# Point mutations in a minibinder against a DUF4160 domain-containing protein

The target is a DUF4160 domain-containing protein.

Target sequence: MGLLKFDGVLFVVYSNDHLPRHVHGYLGETEAIADLCRDGSITLADRKDAIRPSNAKRSDVKNILDAAALRFEELVALWEKMHGKT

Starting binder sequence: SRRRRALERFVRKMRRLMRGLPPRLRRRALEILERVRRNPDEVTMELVEFLERNAEEGGEAIRELARVLMIFVEKVILAD

In silico complex, binder last:
């Protein structure tokens, strides 16, 4: 498991997670799963459970995604640390 | 202290949620959780690793446990 804390958000990369590259962000009571896209962008994962709880504040989700975008390269590096290079 | 009370609330919530695990996973998770209660700074990451290893078998119950655990980690373990 890899951790990165930034702007009140705790980012987690689990070592047994599968592609596409993604990070779990925790802010307050909210979890959001963000894809680390190859083009350098951050998008919410295309999963039913990408946001927990399902009624989480939209502002919390936005803050998680914005924070992930600011640390994109560090989060990719964290993914590679957990899942190997190349 | 505030930290001790937060730990005890966390442990109670985790015990409730662990009832949703398959019995073998639940037994192991409860054993680790009791060690977290006694020594949170050293053992909490062991619980994280346990949930990580068992995410597929544990399904939705593991995902909710992981959310509660990582919130506790952020607010209590990693707090200054």
């Amino acid at each position: 498991m890899g951790l990165l804390k930034f702007d009140g958000v705790l980012f987690v990369v689990y070592s047994n997670d599968h592609l596409p590259r993604h990070v779990h962000g925790y802010l307050g009571e909210t979890e959001a799963i963000a894809d680390l896209c190859r083009d350098g962008s951050i998008t919410l994962a295309d999963r039913k459970d990408a946001i927990r709880p399902s009624n989480a504040k939209r502002s919390d989700v936005k803050n998680i995604l914005d924070a992930a975008a600011l640390r994109f390269e560090e989060l990719v590096a964290l993914w590679e640390k957990m899942h190997g290079k190349t | 202290s505030r930290r001790r009370r937060a730990l005890e609330r966390f442990v109670r919530k985790m015990r409730r949620l662990m009832r949703g695990l398959p019995p073998r996973l639940r037994r192991r998770a409860l054993e680790i959780l009791e060690r977290v209660r006694r020594n949170p700074d050293e053992v909490t990451m062991e619980l994280v690793e346990f949930l990580e290893r068992n995410a597929e078998e544990g399904g939705e119950a593991i995902r909710e446990l992981a959310r509660v655990l990582m919130i506790f980690v952020e607010k209590v373990i990693l707090a200054d």

All structures and outcomes described here are computed predictions, and none has been measured.

1. The starting binder is our first reference, the design a variant must beat to be carried forward. Met70Leu changes a residue on its helix 4 that packs against the target's Met1, Val12 and Tyr26. The variant's predicted interaction is far weaker than the reference's. It cannot be placed confidently on the target, so its contacts are unknown. Leucine is also hydrophobic, which suggests that reach or shape matters here.

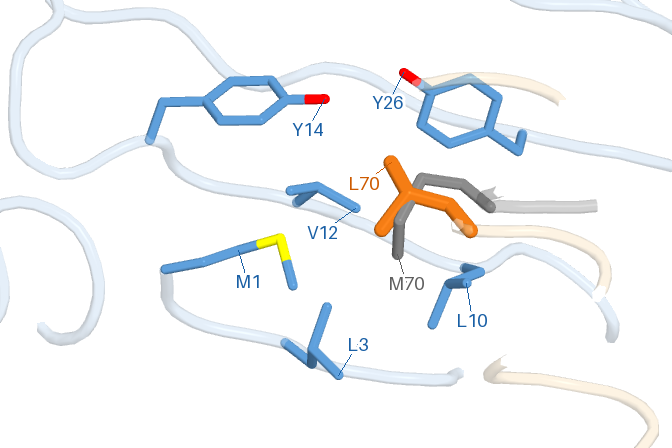
Met70Leu, with the old side chain in gray, the new one in orange, and target residues including Met1, Val12 and Tyr26 in blue. Here and below, any dashes link polar atoms that lie close in one sampled model; some don't hold up in repeat predictions, and the text doesn't count them.

2. Val36Phe enlarges a residue on binder helix 2 that has no stable contact with the target. The model says the interface is left intact, and the reference stays. Phenylalanine makes no steady contact either, which probably explains the tie.

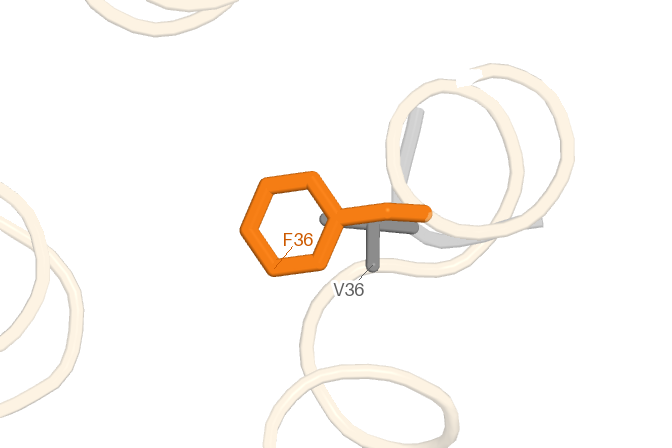
Val36Phe, with no target residue near enough to draw.

3. Met70Ile puts isoleucine where methionine meets the target's Met1, Val12 and Tyr26. Were the binder to take it on, the expected result would be a large loss of binding. No reliable bound arrangement emerges. Isoleucine branches close to the backbone and may be unable to follow methionine's longer, flexible path.

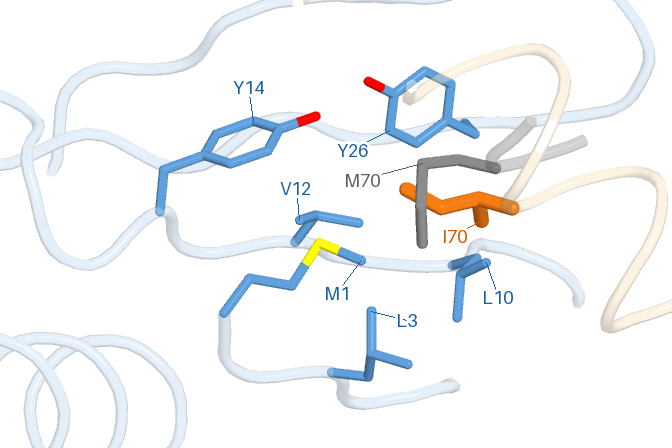
Met70Ile among target residues including Met1, Val12 and Tyr26.

4. Met70Phe offers an aromatic ring to the same target patch of Met1, Val12 and Tyr26. Set against the reference, its predicted binding is inferior, though the drop is smaller than with leucine or isoleucine. Its placement is also uncertain. The ring may supply some of methionine's reach while being too rigid to fit as well.

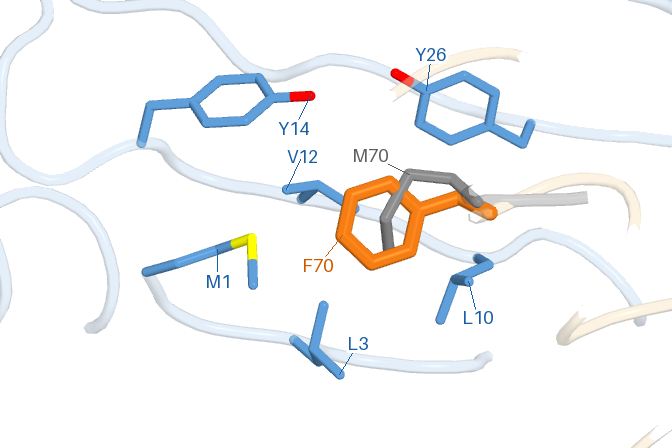
Met70Phe beside target residues including Val12, Tyr14 and Tyr26.

5. Glu52Arg reverses a charge on binder helix 3. The glutamate rests against the target's Met1 and Tyr14, hydrogen-bonds to Ser15's side chain and backbone, and bonds to Asn16 through its own backbone. As a result of the mutation, predicted affinity is lost. There is no trustworthy complex to inspect, but arginine's side chain donates hydrogen bonds where glutamate's accepts them, so it probably cannot hold the target's Ser15 in the same way.

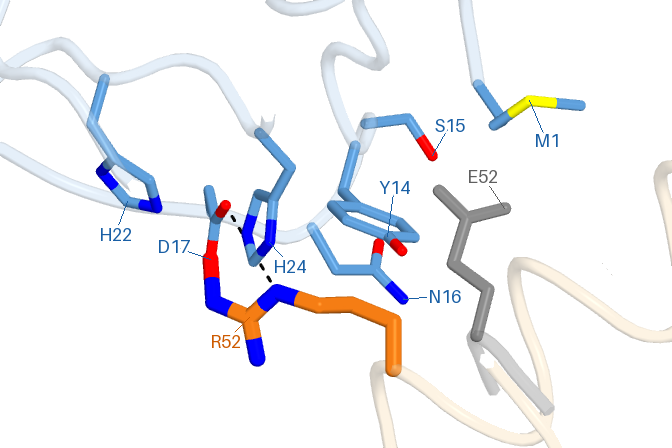
Glu52Arg near target residues including Met1, Tyr14, Ser15 and Asn16.

6. Arg53His alters the next residue on helix 3, which has no lasting contact with the target. The variant's computed interaction keeps about the strength of the reference, and it is not adopted. Histidine finds no steady partner either, suggesting that even the neighbor of an interface residue can matter little.

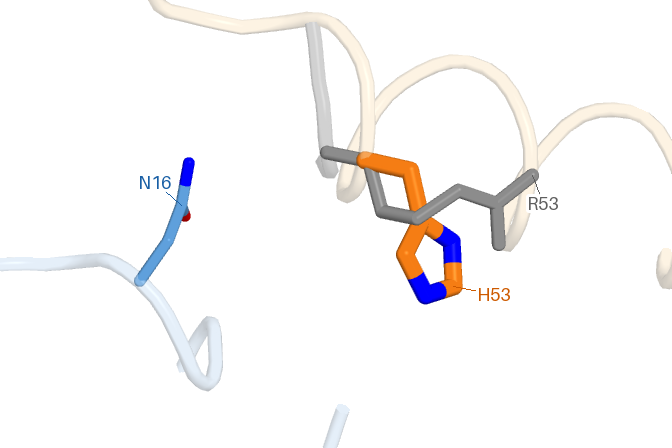
Arg53His beside the target's Asn16.

7. Val48Trp replaces a small side chain on binder helix 3 that leans on the target's Met1. The model says this greatly weakens the interface. It gives no dependable placement, but a plausible reading is that the bulky indole crowds Met1 and holds the helix away.

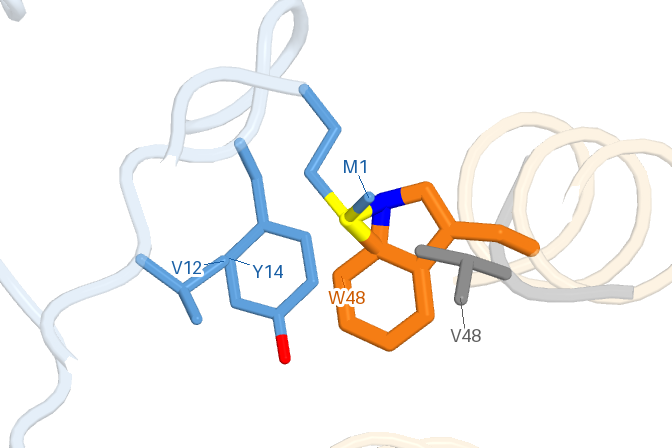
Val48Trp with the target's Met1, Val12 and Tyr14.

8. Met70Gly removes the side chain that lies against the target's Met1, Val12 and Tyr26. Adopting it would bring a large predicted loss of binding. The bound geometry is again unresolved. Glycine offers almost nothing to pack with and tends to destabilize helices, and either effect could contribute.

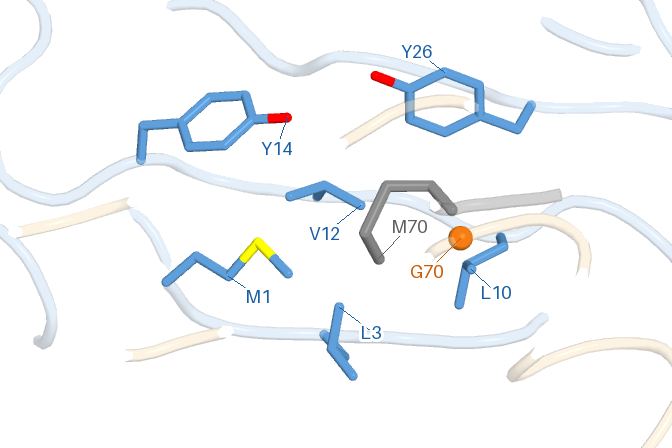
Met70Gly facing target residues including Met1, Val12 and Tyr26.

9. Leu7Arg puts a charge on binder helix 1, where leucine makes no consistent target contact. Compared with the reference, its modelled binding is essentially indistinguishable, so leucine stays. Arginine also remains clear of the target, though a tie in binding says little about the binder's own stability.

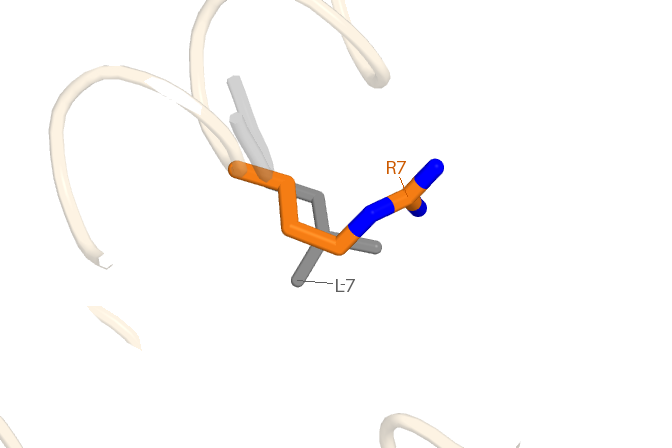
Leu7Arg, with no target residue within drawing distance.

10. Glu64Ala trims a residue on binder helix 4 that forms a salt bridge with the target's Arg52. As a result, much predicted affinity is lost. The variant cannot be positioned with confidence, but alanine has no charge to offer Arg52, and losing that pairing is the likely cause.

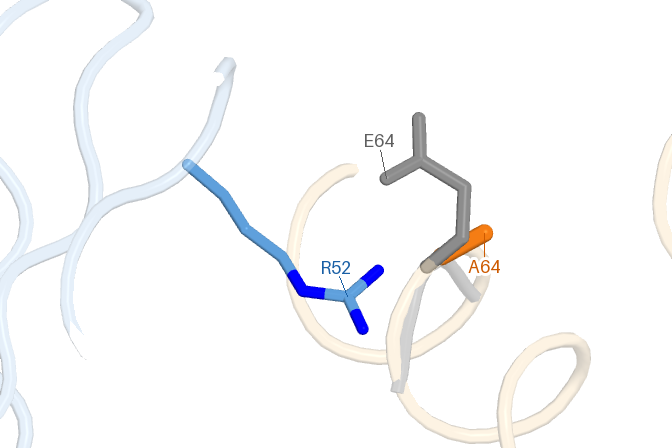
Glu64Ala laid onto the reference's pose, with the target's Arg52.

11. Arg12Glu reverses a charge on binder helix 1, at a residue with no regular target partner. The predicted interaction holds roughly the strength of the reference, which is still the starting binder. Glutamate likewise engages nothing on the target, probably because it is too distant.

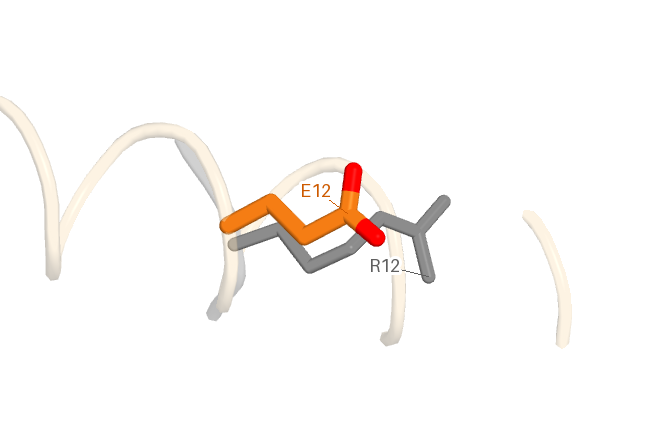
Arg12Glu, with no target residue close enough to show.

12. Ala66Gln lengthens a residue on binder helix 4 that only grazes the target's Tyr14. The model says this strengthens the interface, and the variant becomes the reference. Glutamine packs against Tyr14, apparently spanning a gap that alanine leaves open. Elsewhere, binder Ile71 gains contact with the target's Gly28, while binder Met70 loses its packing against Met1 and Val12.

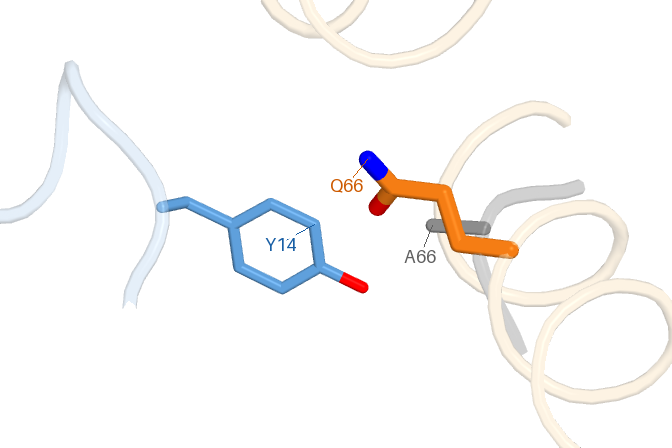
Ala66Gln beside the target's Tyr14.

13. Gly20Glu adds an acidic side chain on binder helix 1, where glycine has no steady target contact. Were the binder to take it on, little change in binding would be expected, so the reference stands. Glutamate finds no target partner. Binder Met70 loses a contact with the target's Leu10, at no evident cost.

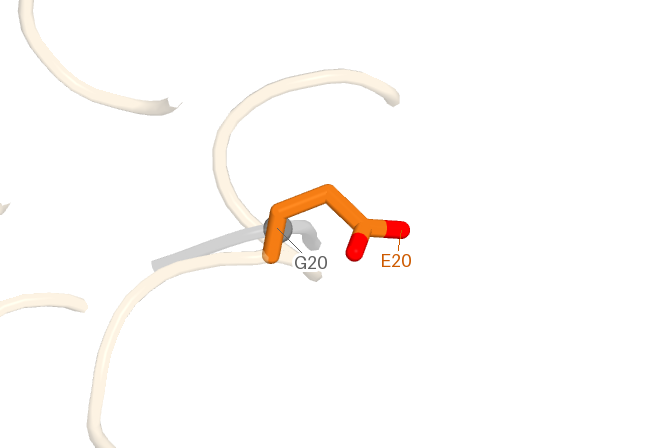
Gly20Glu, with no target residue near enough to appear.

14. Glu74Asn puts a shorter, neutral side chain on binder helix 4. The glutamate packs against the target's Lys5 and Leu10, and holds Lys5 through a salt bridge and a hydrogen bond from its own backbone. Set against the reference, the variant's predicted binding is far superior, and it becomes the reference, with Gln66 retained. Asparagine keeps the backbone bond and Leu10 packing, and adds hydrogen bonds to Lys5 and the target backbone at Gly8 and Tyr26. Its amide can both donate and accept, and these bonds seem to outweigh the lost salt bridge and Lys5 packing. Binder Met70 and Ile71 also lose touch with the target's Leu10 and Gly28, respectively.

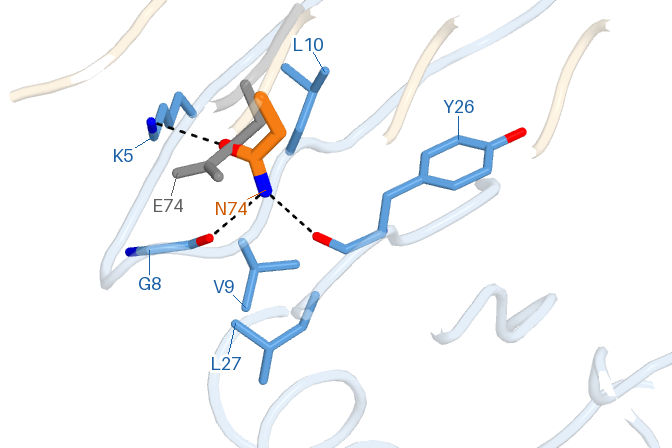
Glu74Asn among target residues including Lys5, Gly8, Leu10 and Tyr26.

15. Val48Gly removes the helix 3 side chain that rests on the target's Met1. As a result, predicted affinity is gained, and Gly48 joins Gln66 and Asn74 in the reference. Glycine hardly brushes Met1, but binder Glu49 now hydrogen-bonds to that residue's backbone, while binder Met45 and Met70 pack against the target's Leu3 and Leu10, respectively. Less bulk may let the helix settle closer, which would also fit the loss with tryptophan.

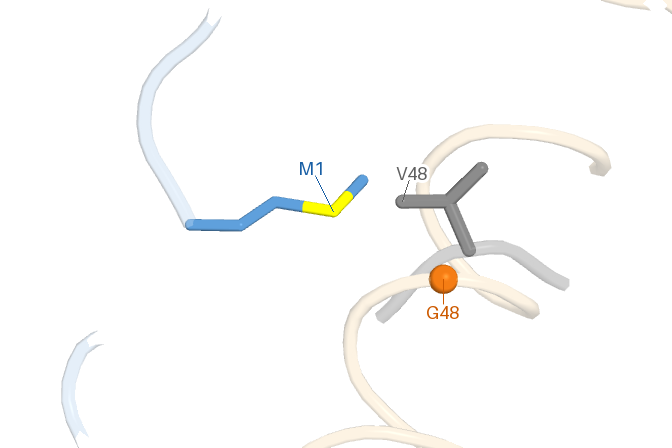
Val48Gly next to the target's Met1.

16. Leu78Glu changes a residue on binder helix 4 whose backbone hydrogen-bonds to the target's Lys5. The variant's computed interaction about matches the reference's strength, and leucine is kept. The bond persists, and binder Met45 gains contact with the target's Met1. A bond made through the backbone probably depends little on the side chain.

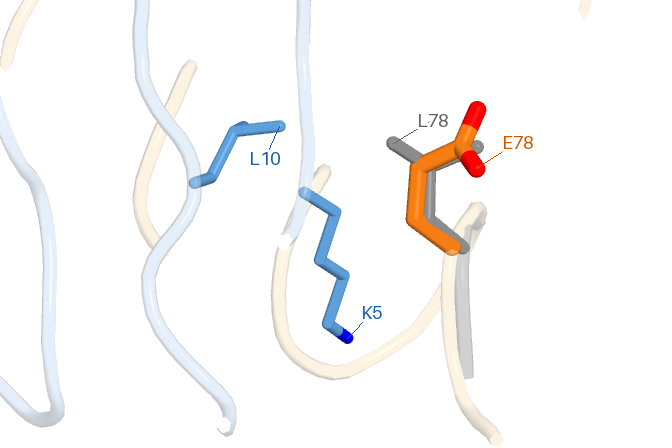
Leu78Glu with the target's Lys5 and Leu10.

17. Asn74Thr replaces the helix 4 residue that hydrogen-bonds to the target's Lys5, Gly8 and Tyr26 and lies against Leu10. The model says this weakens the interface, so asparagine stays. Threonine retains only the Leu10 packing and its own backbone's bond to Lys5. Its shorter side chain probably cannot reach the amide's partners.

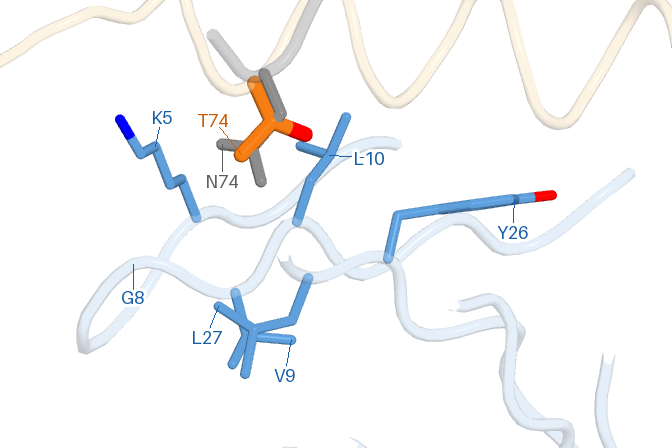
Asn74Thr among target residues including Lys5, Gly8, Leu10 and Tyr26.

The best design overall comes from step 15. It carries Val48Gly, Ala66Gln and Glu74Asn, has a confidently modelled interface, and is predicted to bind far better than the starting binder.

Final binder sequence: SRRRRALERFVRKMRRLMRGLPPRLRRRALEILERVRRNPDEVTMELGEFLERNAEEGGEAIRELQRVLMIFVNKVILAD

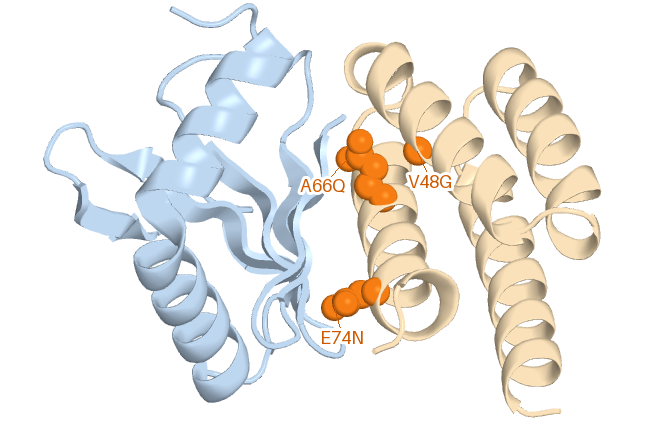
The whole final complex, with the target in pale blue, the binder in pale orange, and Val48Gly, Ala66Gln and Glu74Asn marked by orange spheres.

The predictions favor a binder that meets this target with helices 3 and 4. On helix 4, they favor flexible methionine at position 70, which in the final complex lies against the target's Met1, Leu10, Val12 and Tyr26. They also favor asparagine at 74 to bond with the target's backbone, and glutamine at 66 to reach Tyr14. On helix 3, they prefer glutamate at 52 for the target's Ser15 loop, and minimal bulk at 48 beside Met1.

Charged residues add to this interface. Binder Glu60 pairs with the target's Arg52, Arg63 with Glu31 and Asp49, Lys75 with Glu29, and Asp80 with Lys5, though no step tests these pairs. Binder Glu64 is worth keeping, given the large predicted loss with alanine, although its salt bridge is not seen in the final complex.

Binder positions 7, 12, 20, 36, 53 and 78 each tolerate the one substitution tried. The predictions argue against leucine, isoleucine, phenylalanine or glycine at 70, tryptophan at 48, arginine at 52, alanine at 64, and giving up the amide at 74 for glutamate or threonine.